Biochemist: A tyrosine sits on one of the target's helices, in a site lined with strands and dotted with glutamates. The target is a PepSY domain-containing protein from Paenibacillaceae, and the binder is a nanobody, numbered sequentially along its chain.

Target: MNAQLTAHFYFKGNGKKKKTVTWVEENPRLQQKEKDTDKVVREIPLTAEEVKQEYRRLFIKHKHEGKAITLEDTDGVAHIIDLTEVRDIELTAQEEDNDAVQTDLRTDEK

Starting nanobody: EVQLQASGGGFVQPGGSLRLSCAASGYTFSGRHMGWFRQAPGKEREFVSAIGSRSGGTTYYADSVKGRFTISRDNSKNTVYLQMNSLRAEDTATYYCAPTLPGLVINSVDSVRYWGQGTQVTVSS

Predicted complex (target, then binder):
């Protein structure tokens, strides 16, 4: 299951300047570690909502730290967002079909 | 079981060069952004460089390494590299590779869900 995310960044200043970025996280997983070690013992699937909350926390943290971020959209275009110039962020996520993408992305070297 | 192994570290004089490699087993790099991070003794882990997986692998660098370090990948070998030139004492750290959030490159360790083992780079006169 893939998570498709859309962020709308609303900028400070004299207008309604807005930038919209859409990207996909393929097969989102959280690595579960063995207690008190760095050993990964299993992977847990994430829902689109859980992925959204992760990005939301990242955006809030970087905005508070006065940082820019770079988002790469589904077309491979890099968007540099100066979060010090952003007054509001709208973030949505939805689940999408991942069958063709999962098959193609499981390639390892043979 | 997922294993990430950074290698190629060592001792080098200022102005020198090293090439780091990152290989994975039980984990597919294809379709994922990959990044290099570092942690000096007594300091927080920080972002160094990242490379995208779509549309030819766009590269990203922290300001402190831009122009000196070059990230690359070889998909046929499931391997990511970091070429480090013009090394300085401040580059002394343990270096880690990790997959980062797909479709997002953030100048922050918070984009990483999983850390593997690192390789030590020491730059000293």
């Amino acid at each position: 299951m893939n998570a498709q995310l859309t962020a709308h960044f609303y900028f400070k200043g004299n207008g309604k300047k807005k930038k919209t970025v859409t990207w996909v996280e393929e097969n989102p997983r959280l690595q579960q570690k063995e207690k008190d070690t760095d050993k990964v013992v299993r992977e847990i699937p994430l829902t689109a909502e859980e992925v959204k909350q992760e990005y939301r926390r990242l955006f809030i943290k970087h905005k508070h730290e006065g940082k820019a971020i770079t988002l790469e959209d589904t077309d491979g275009v890099a968007h540099i967002i100066d979060l010090t110039e952003v007054r509001d962020i709208e973030l949505t996520a939805q689940e999408e079909d991942n069958d063709a993408v999962q098959t193609d992305l499981r390639t390892d070297e043979k | 079981e997922v294993q990430l192994q950074a290698s190629g570290g060592g001792f080098v004089q200022p102005g020198g060069s090293l090439r780091l490699s990152c290989a994975a087993s039980g984990y597919t790099f294809s379709g994922r952004h990959m990044g290099w991070f570092r942690q000096a003794p007594g300091k927080e882990r920080e972002f160094v460089s990242a490379i995208g997986s779509r549309s030819g692998g766009t590269t990203y660098y922290a300001d402190s390494v831009k122009g000196r370090f070059t990230i690359s990948r070889d998909n046929s070998k499931n391997t990511v590299y970091l070429q480090m030139n013009s090394l300085r004492a401040e580059d002394t750290a343990t270096y880690y590779c990790a997959p980062t959030l797909p479709g997002l490159v953030i100048n922050s360790v918070d984009s990483v869900r999983y850390w593997g083992q690192g390789t030590q780079v020491t730059v000293s006169s």

Structural biologist: That tyrosine is the target's Tyr55. Every structure and binding effect here is a model prediction, not an experimental finding. Each variant is compared with its parent, the best design so far.

Biochemist: Should I prioritize changing the binder's arginine 54 to histidine and glycine 103 to arginine?

Structural biologist: Arg54, in CDR2, only grazes the target, while Gly103, in CDR3, hydrogen-bonds backbone to backbone with target Glu72. Deprioritize this pair: predicted binding falls sharply, with no reliable pose. Such close backbone pairing may leave no room for arginine.

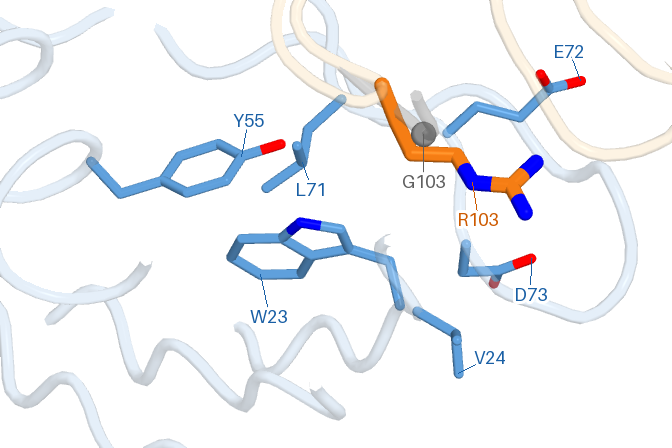
Glycine 103 to arginine near target Tyr55 and Glu72, with the old side chain gray, the new one orange and target residues blue. The close-ups each come from a single predicted structure, whose polar contacts are dashed; the text counts only contacts that most of the models share.

Biochemist: How would proline 102 to alanine and tyrosine 114 to glycine, both in CDR3, change engagement?

Structural biologist: Pro102 rests on target Glu25, and its backbone hydrogen-bonds to target Tyr55. Tyr114 lies against target Gln31 and Val40. Predicted engagement strengthens, making this the parent.

The pose shifts, with Ala102 and Gly114 forming backbone hydrogen bonds to target Glu25 and Gln31, respectively. Binder Arg32 gains a salt bridge to target Glu43, and binder Asn107 meets target His62 and Ile69, though binder Arg113 loses its bridge to target Glu25. Alanine has the backbone NH that proline lacks, which may help, but neither substitution is tested alone.

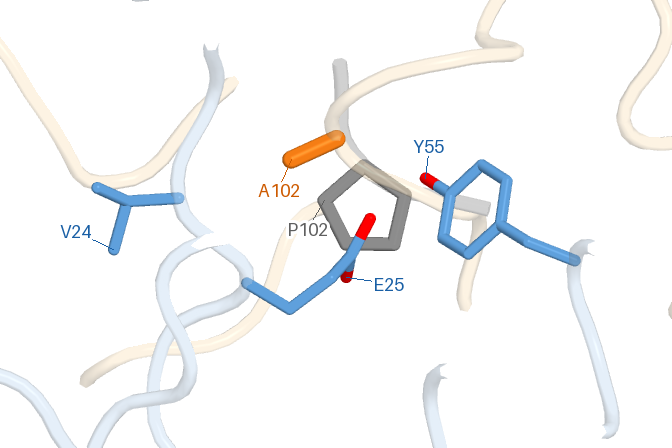
Proline 102 to alanine near target Val24, Glu25 and Tyr55.

Biochemist: Does serine 53 to threonine with glycine 103 to isoleucine gain or lose affinity?

Structural biologist: Ser53, in CDR2, hydrogen-bonds to target Glu26. Gly103's backbone now bonds to target Glu25, Tyr55 and Glu72. The variant loses much of its predicted affinity and finds no convincing pose. Threonine keeps the hydroxyl, so branched isoleucine is the likelier culprit.

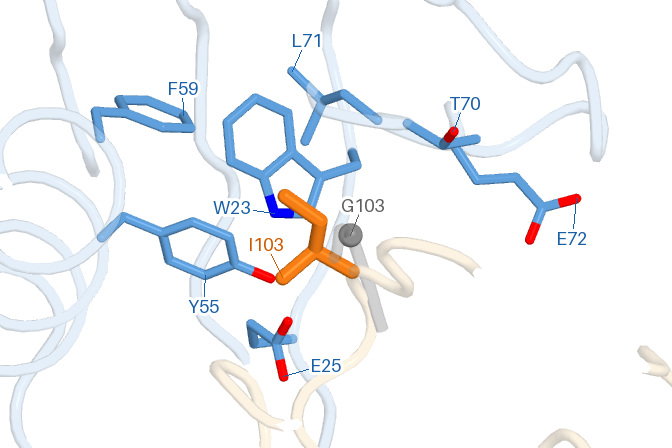
Glycine 103 to isoleucine, overlaid on the parent's pose near target Glu25, Tyr55 and Glu72.

Biochemist: Stronger or weaker with arginine 54 to tyrosine and glycine 103 to glutamine?

Structural biologist: In this parent, Arg54 forms a salt bridge with target Glu26, and Gly103 makes those same backbone bonds. Far weaker, by prediction, with no dependable pose. Even flexible glutamine may crowd the backbone pairing.

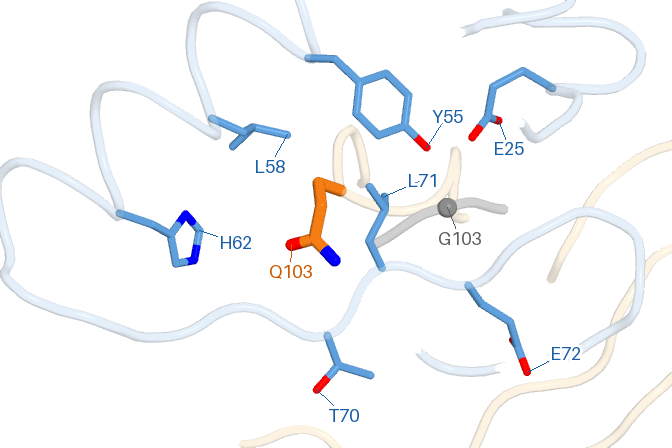
Glycine 103 to glutamine, overlaid on the parent's pose near target Glu25, Tyr55 and Glu72.

Biochemist: Do leucine 101 to tyrosine and alanine 102 to histidine cost us anything?

Structural biologist: Leu101, in CDR3, nestles against target Glu25 and Tyr55, while Ala102 touches and hydrogen-bonds to that glutamate. They cost a great deal of predicted binding, and placement becomes uncertain. Two rings may overfill this stretch.

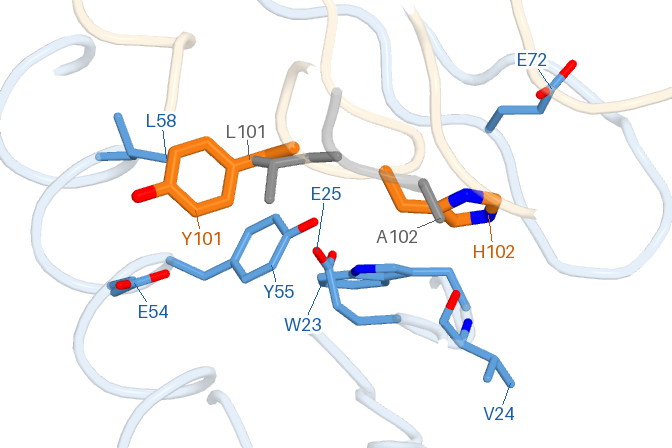
Leucine 101 to tyrosine and alanine 102 to histidine near target Glu25, Glu54 and Tyr55.

Biochemist: Is glycine 103 to asparagine with aspartate 110 to glutamine worth prioritizing?

Structural biologist: Gly103 supplies its backbone bonds. Asp110, also in CDR3, touches target Lys61 and His62, and its backbone bonds to target Arg57. No, predicted binding drops steeply, without a credible pose. Asparagine may crowd the interface, and glutamine removes a charge suited to that basic patch.

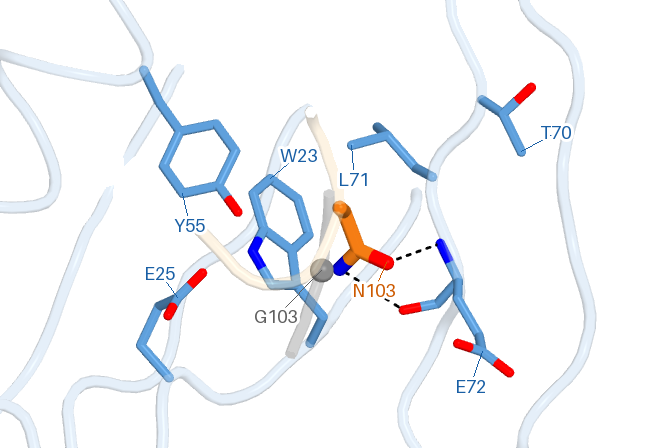
Glycine 103 to asparagine near target Glu25, Tyr55 and Glu72.

Biochemist: What do leucine 101 to aspartate and alanine 102 to leucine do to engagement?

Structural biologist: Both original residues lie against target Glu25, with Leu101 also on target Tyr55. Modelled engagement weakens greatly, and no clear pose emerges. Aspartate probably repels the glutamate, while leucine may be too large at 102.

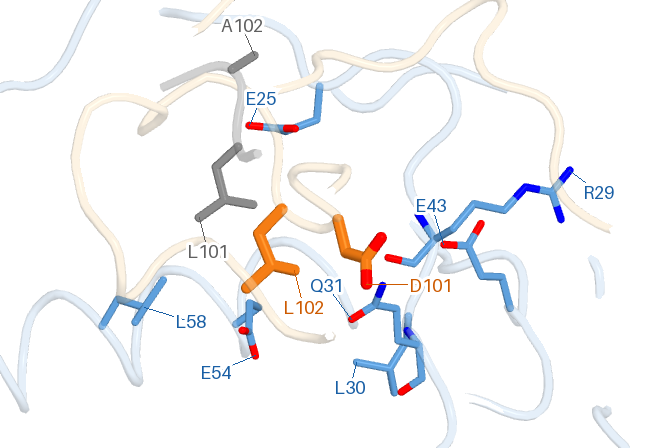
Leucine 101 to aspartate and alanine 102 to leucine, overlaid on the parent's pose near target Glu25 and Glu54.

Biochemist: Is affinity gained or lost with glycine 31 to glutamate and arginine 54 to glycine?

Structural biologist: Gly31, in CDR1, skims target Glu26 and Asn27, while Arg54 bridges to that glutamate. Predicted affinity is gained, and this becomes the parent.

Glu31 sits against target Asn27 and hydrogen-bonds to it, whereas Gly54 makes no lasting contact. The new bond may explain the gain, though the effects aren't separated. The salt bridge appears dispensable, which points toward position 103 in the earlier losses involving Arg54.

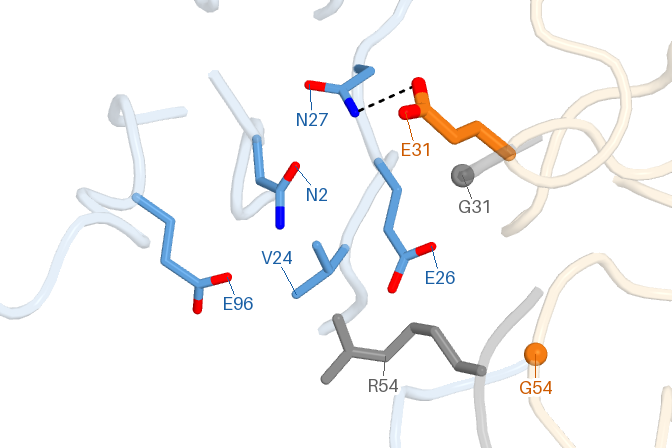
Glycine 31 to glutamate and arginine 54 to glycine near target Glu26 and Asn27.

Biochemist: Which word fits glycine 103 to histidine with glycine 114 to tyrosine, stronger or weaker?

Structural biologist: Both glycines bond through their backbones, Gly103 to target Glu25, Tyr55 and Glu72, and Gly114 to target Gln31. Much weaker in the model, with no trustworthy pose. The starting design accommodates Tyr114, so suspicion again falls mainly on 103.

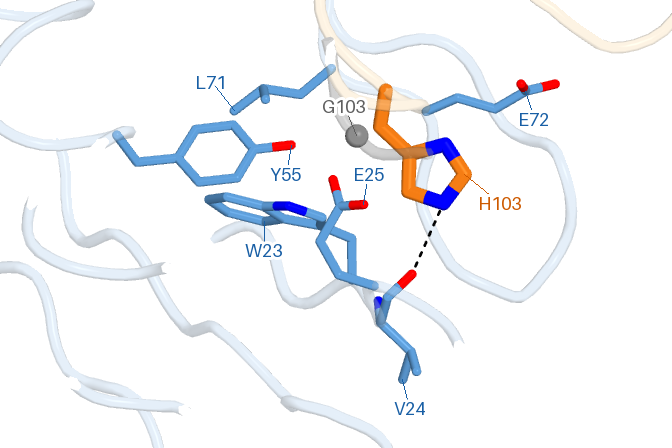
Glycine 103 to histidine near target Glu25, Tyr55 and Glu72.

Biochemist: Is there a cost to alanine 102 to serine with serine 111 to isoleucine?

Structural biologist: Ala102 keeps its backbone bond to target Glu25. Ser111, in CDR3, just brushes target Glu54, Arg57 and Leu58. The predicted cost is large, and the pose is unresolved. The contacts don't explain why.

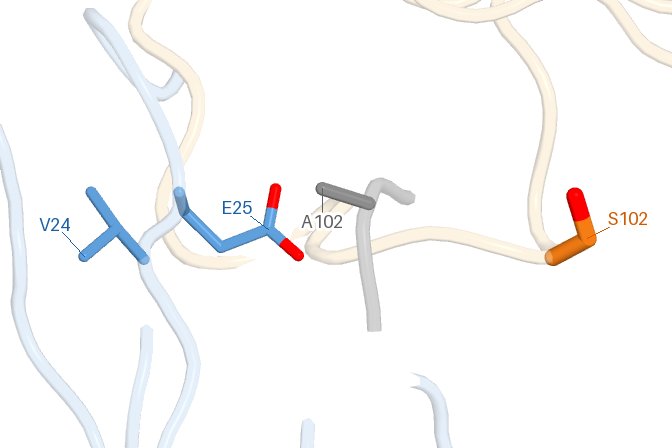
Alanine 102 to serine, overlaid on the parent's pose near target Val24 and Glu25.

Biochemist: Should threonine 28 to tryptophan with leucine 104 to phenylalanine be a priority?

Structural biologist: Thr28, in CDR1, hardly reaches target Arg29 and Glu43. Leu104, in CDR3, sits among target Tyr55, Leu58, Phe59, Ile69 and Leu71. No, predicted binding falls.

Trp28 leans on target Arg29. Phe104 adds a backbone bond to target Tyr55 and reaches target His62, but loses target Leu71. That histidine also trades binder Asn107 for binder Asp110. Leucine may fit this hydrophobic pocket better, although Trp28 could share the blame.

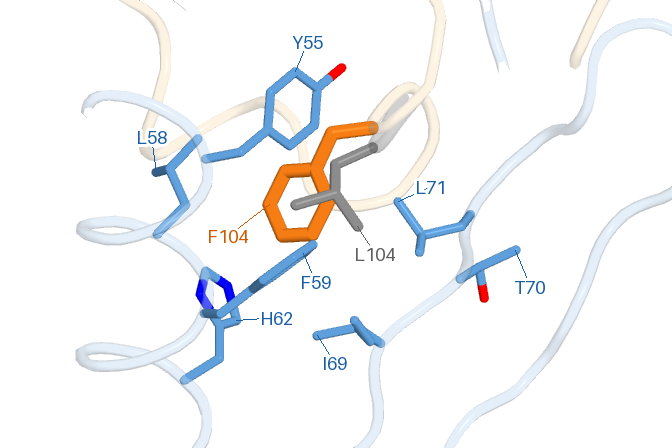
Leucine 104 to phenylalanine among target Tyr55, Leu58, Phe59, His62, Ile69 and Leu71.

Biochemist: How does engagement respond to asparagine 107 to aspartate and arginine 113 to aspartate?

Structural biologist: Both are in CDR3. Asn107 touches target His62 and Ile69 and bonds to the backbone of target Thr70. Arg113 lies along target Leu30 and Gln31 and forms a salt bridge with target Glu54, despite the target's nearby Arg57. Predicted engagement weakens drastically, leaving no settled pose. Asp113 would likely repel that glutamate, and Asp107 lacks asparagine's side-chain donor.

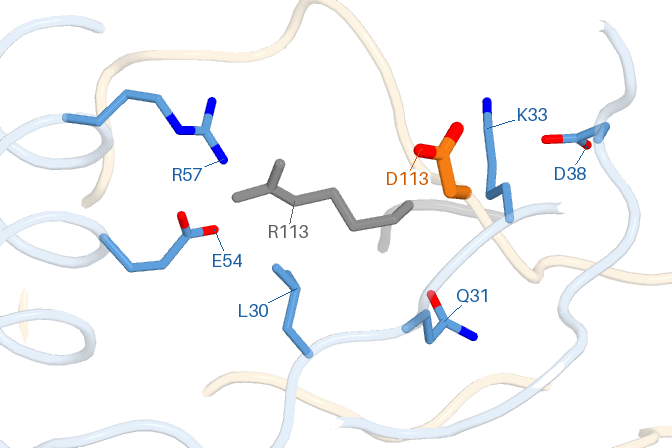
Arginine 113 to aspartate, overlaid on the parent's pose near target Gln31, Glu54 and Arg57.

Biochemist: Would asparagine 107 to phenylalanine with serine 111 to arginine gain or lose affinity?

Structural biologist: Asn107 bonds to the target's Thr70 backbone, and Ser111 has only glancing contacts. The predicted loss is large, with no reliable placement. Phenylalanine's ring cannot replace the amide's bonding, and arginine may be unwelcome near target Arg57.

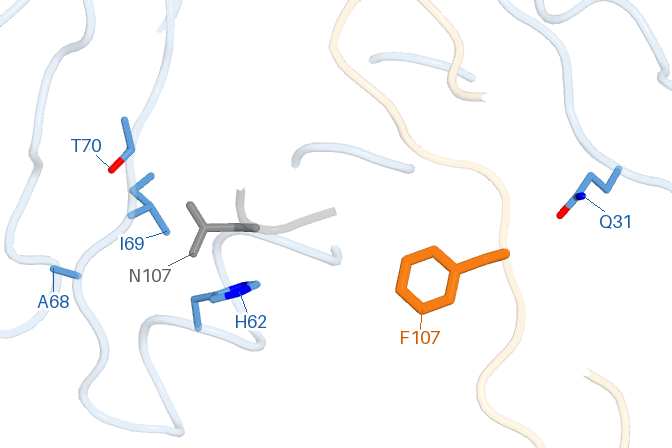
Asparagine 107 to phenylalanine, overlaid on the parent's pose near target His62, Ile69 and Thr70.

Biochemist: Is binding stronger or weaker after tyrosine 27 to phenylalanine and threonine 28 to methionine?

Structural biologist: Tyr27, in CDR1, hydrogen-bonds to target Gln31 and rests on target Glu43, while Thr28 is peripheral. The prediction is weaker.

Phe27 keeps the glutamate contact but loses the bond, and Met28 finds no stable partner. Binder Glu31 packs less against target Asn27, although the binder's N-terminus gains contacts with target Lys39 and Val41. The missing hydroxyl is a plausible cause, but both variants replacing Thr28 fare worse, so it may matter too.

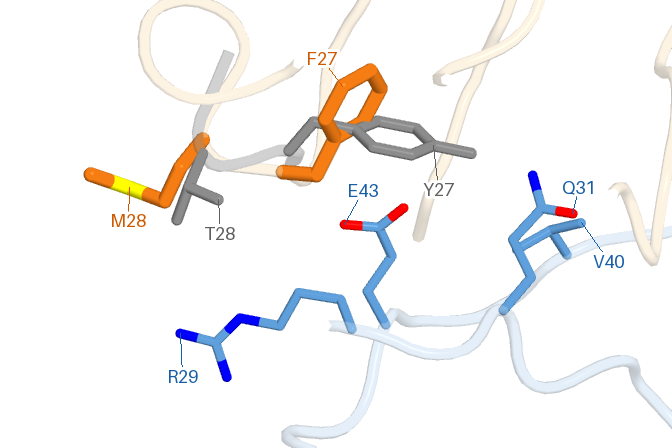
Tyrosine 27 to phenylalanine and threonine 28 to methionine near target Arg29, Gln31 and Glu43.

Biochemist: Do we pay anything for alanine 102 to glycine with arginine 113 to leucine?

Structural biologist: Ala102's backbone bonds to target Glu25. Arg113 bridges to target Glu54, and its backbone bonds to target Gln31. We pay heavily in predicted binding, and the pose is indeterminate. Leucine cannot make the salt bridge, and glycine may loosen the loop.

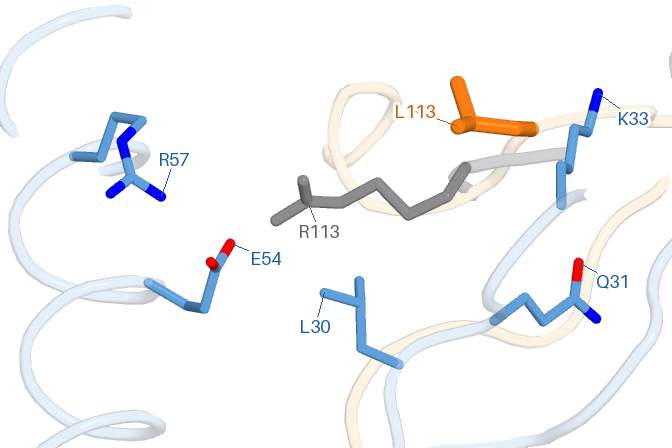
Arginine 113 to leucine near target Leu30, Gln31 and Glu54.

Biochemist: Would you prioritize leucine 104 to tryptophan with glycine 114 to lysine?

Structural biologist: Leu104 fills the hydrophobic pocket, and Gly114's backbone bonds to target Gln31. No, computed binding falls sharply, with no convincing pose. Tryptophan probably overfills the pocket, consistent with the milder loss for phenylalanine, though lysine may contribute.

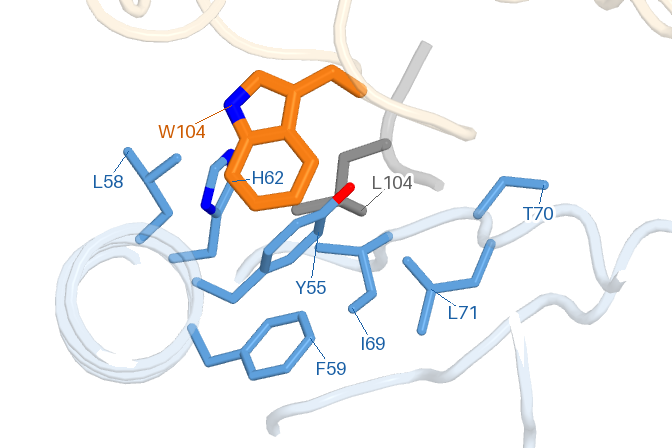
Leucine 104 to tryptophan among target Tyr55, Leu58, Phe59, Ile69 and Leu71.

Biochemist: Which design is best overall?

Structural biologist: The one carrying proline 102 to alanine, tyrosine 114 to glycine, glycine 31 to glutamate and arginine 54 to glycine. It is predicted to bind far better than the start, with a confidently modelled interface.

Best design: EVQLQASGGGFVQPGGSLRLSCAASGYTFSERHMGWFRQAPGKEREFVSAIGSGSGGTTYYADSVKGRFTISRDNSKNTVYLQMNSLRAEDTATYYCAPTLAGLVINSVDSVRGWGQGTQVTVSS

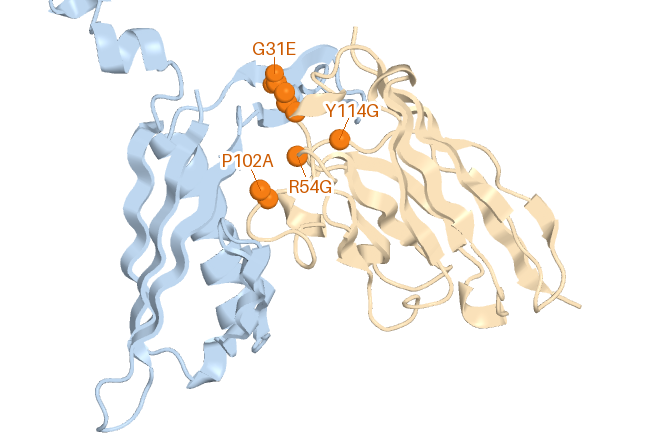
The whole final complex, with the target pale blue, the binder pale orange and side chains differing from the start as orange spheres.

Biochemist: So what does this target want from a binder?

Structural biologist: The predictions favor a CDR3 that lays its backbone close to the target, with Ala102 and Gly103 against target Glu25, Tyr55 and Glu72, and Gly114 at target Gln31. They favor leucines at 101 and in the pocket at 104, an amide at 107, an acid at 110 beside target Lys61, and arginine at 113 for target Glu54. Around that core, binder Tyr27, Glu31, Arg32 and Tyr60 supply polar contacts to target Gln31, Asn27, Glu43 and Glu72, respectively.

They disfavor replacing Gly103 above all, along with rings at 104, bulk at 101, 102 or 111, and losing the charge at 113. Because the substitutions come in pairs, each of these preferences remains an inference.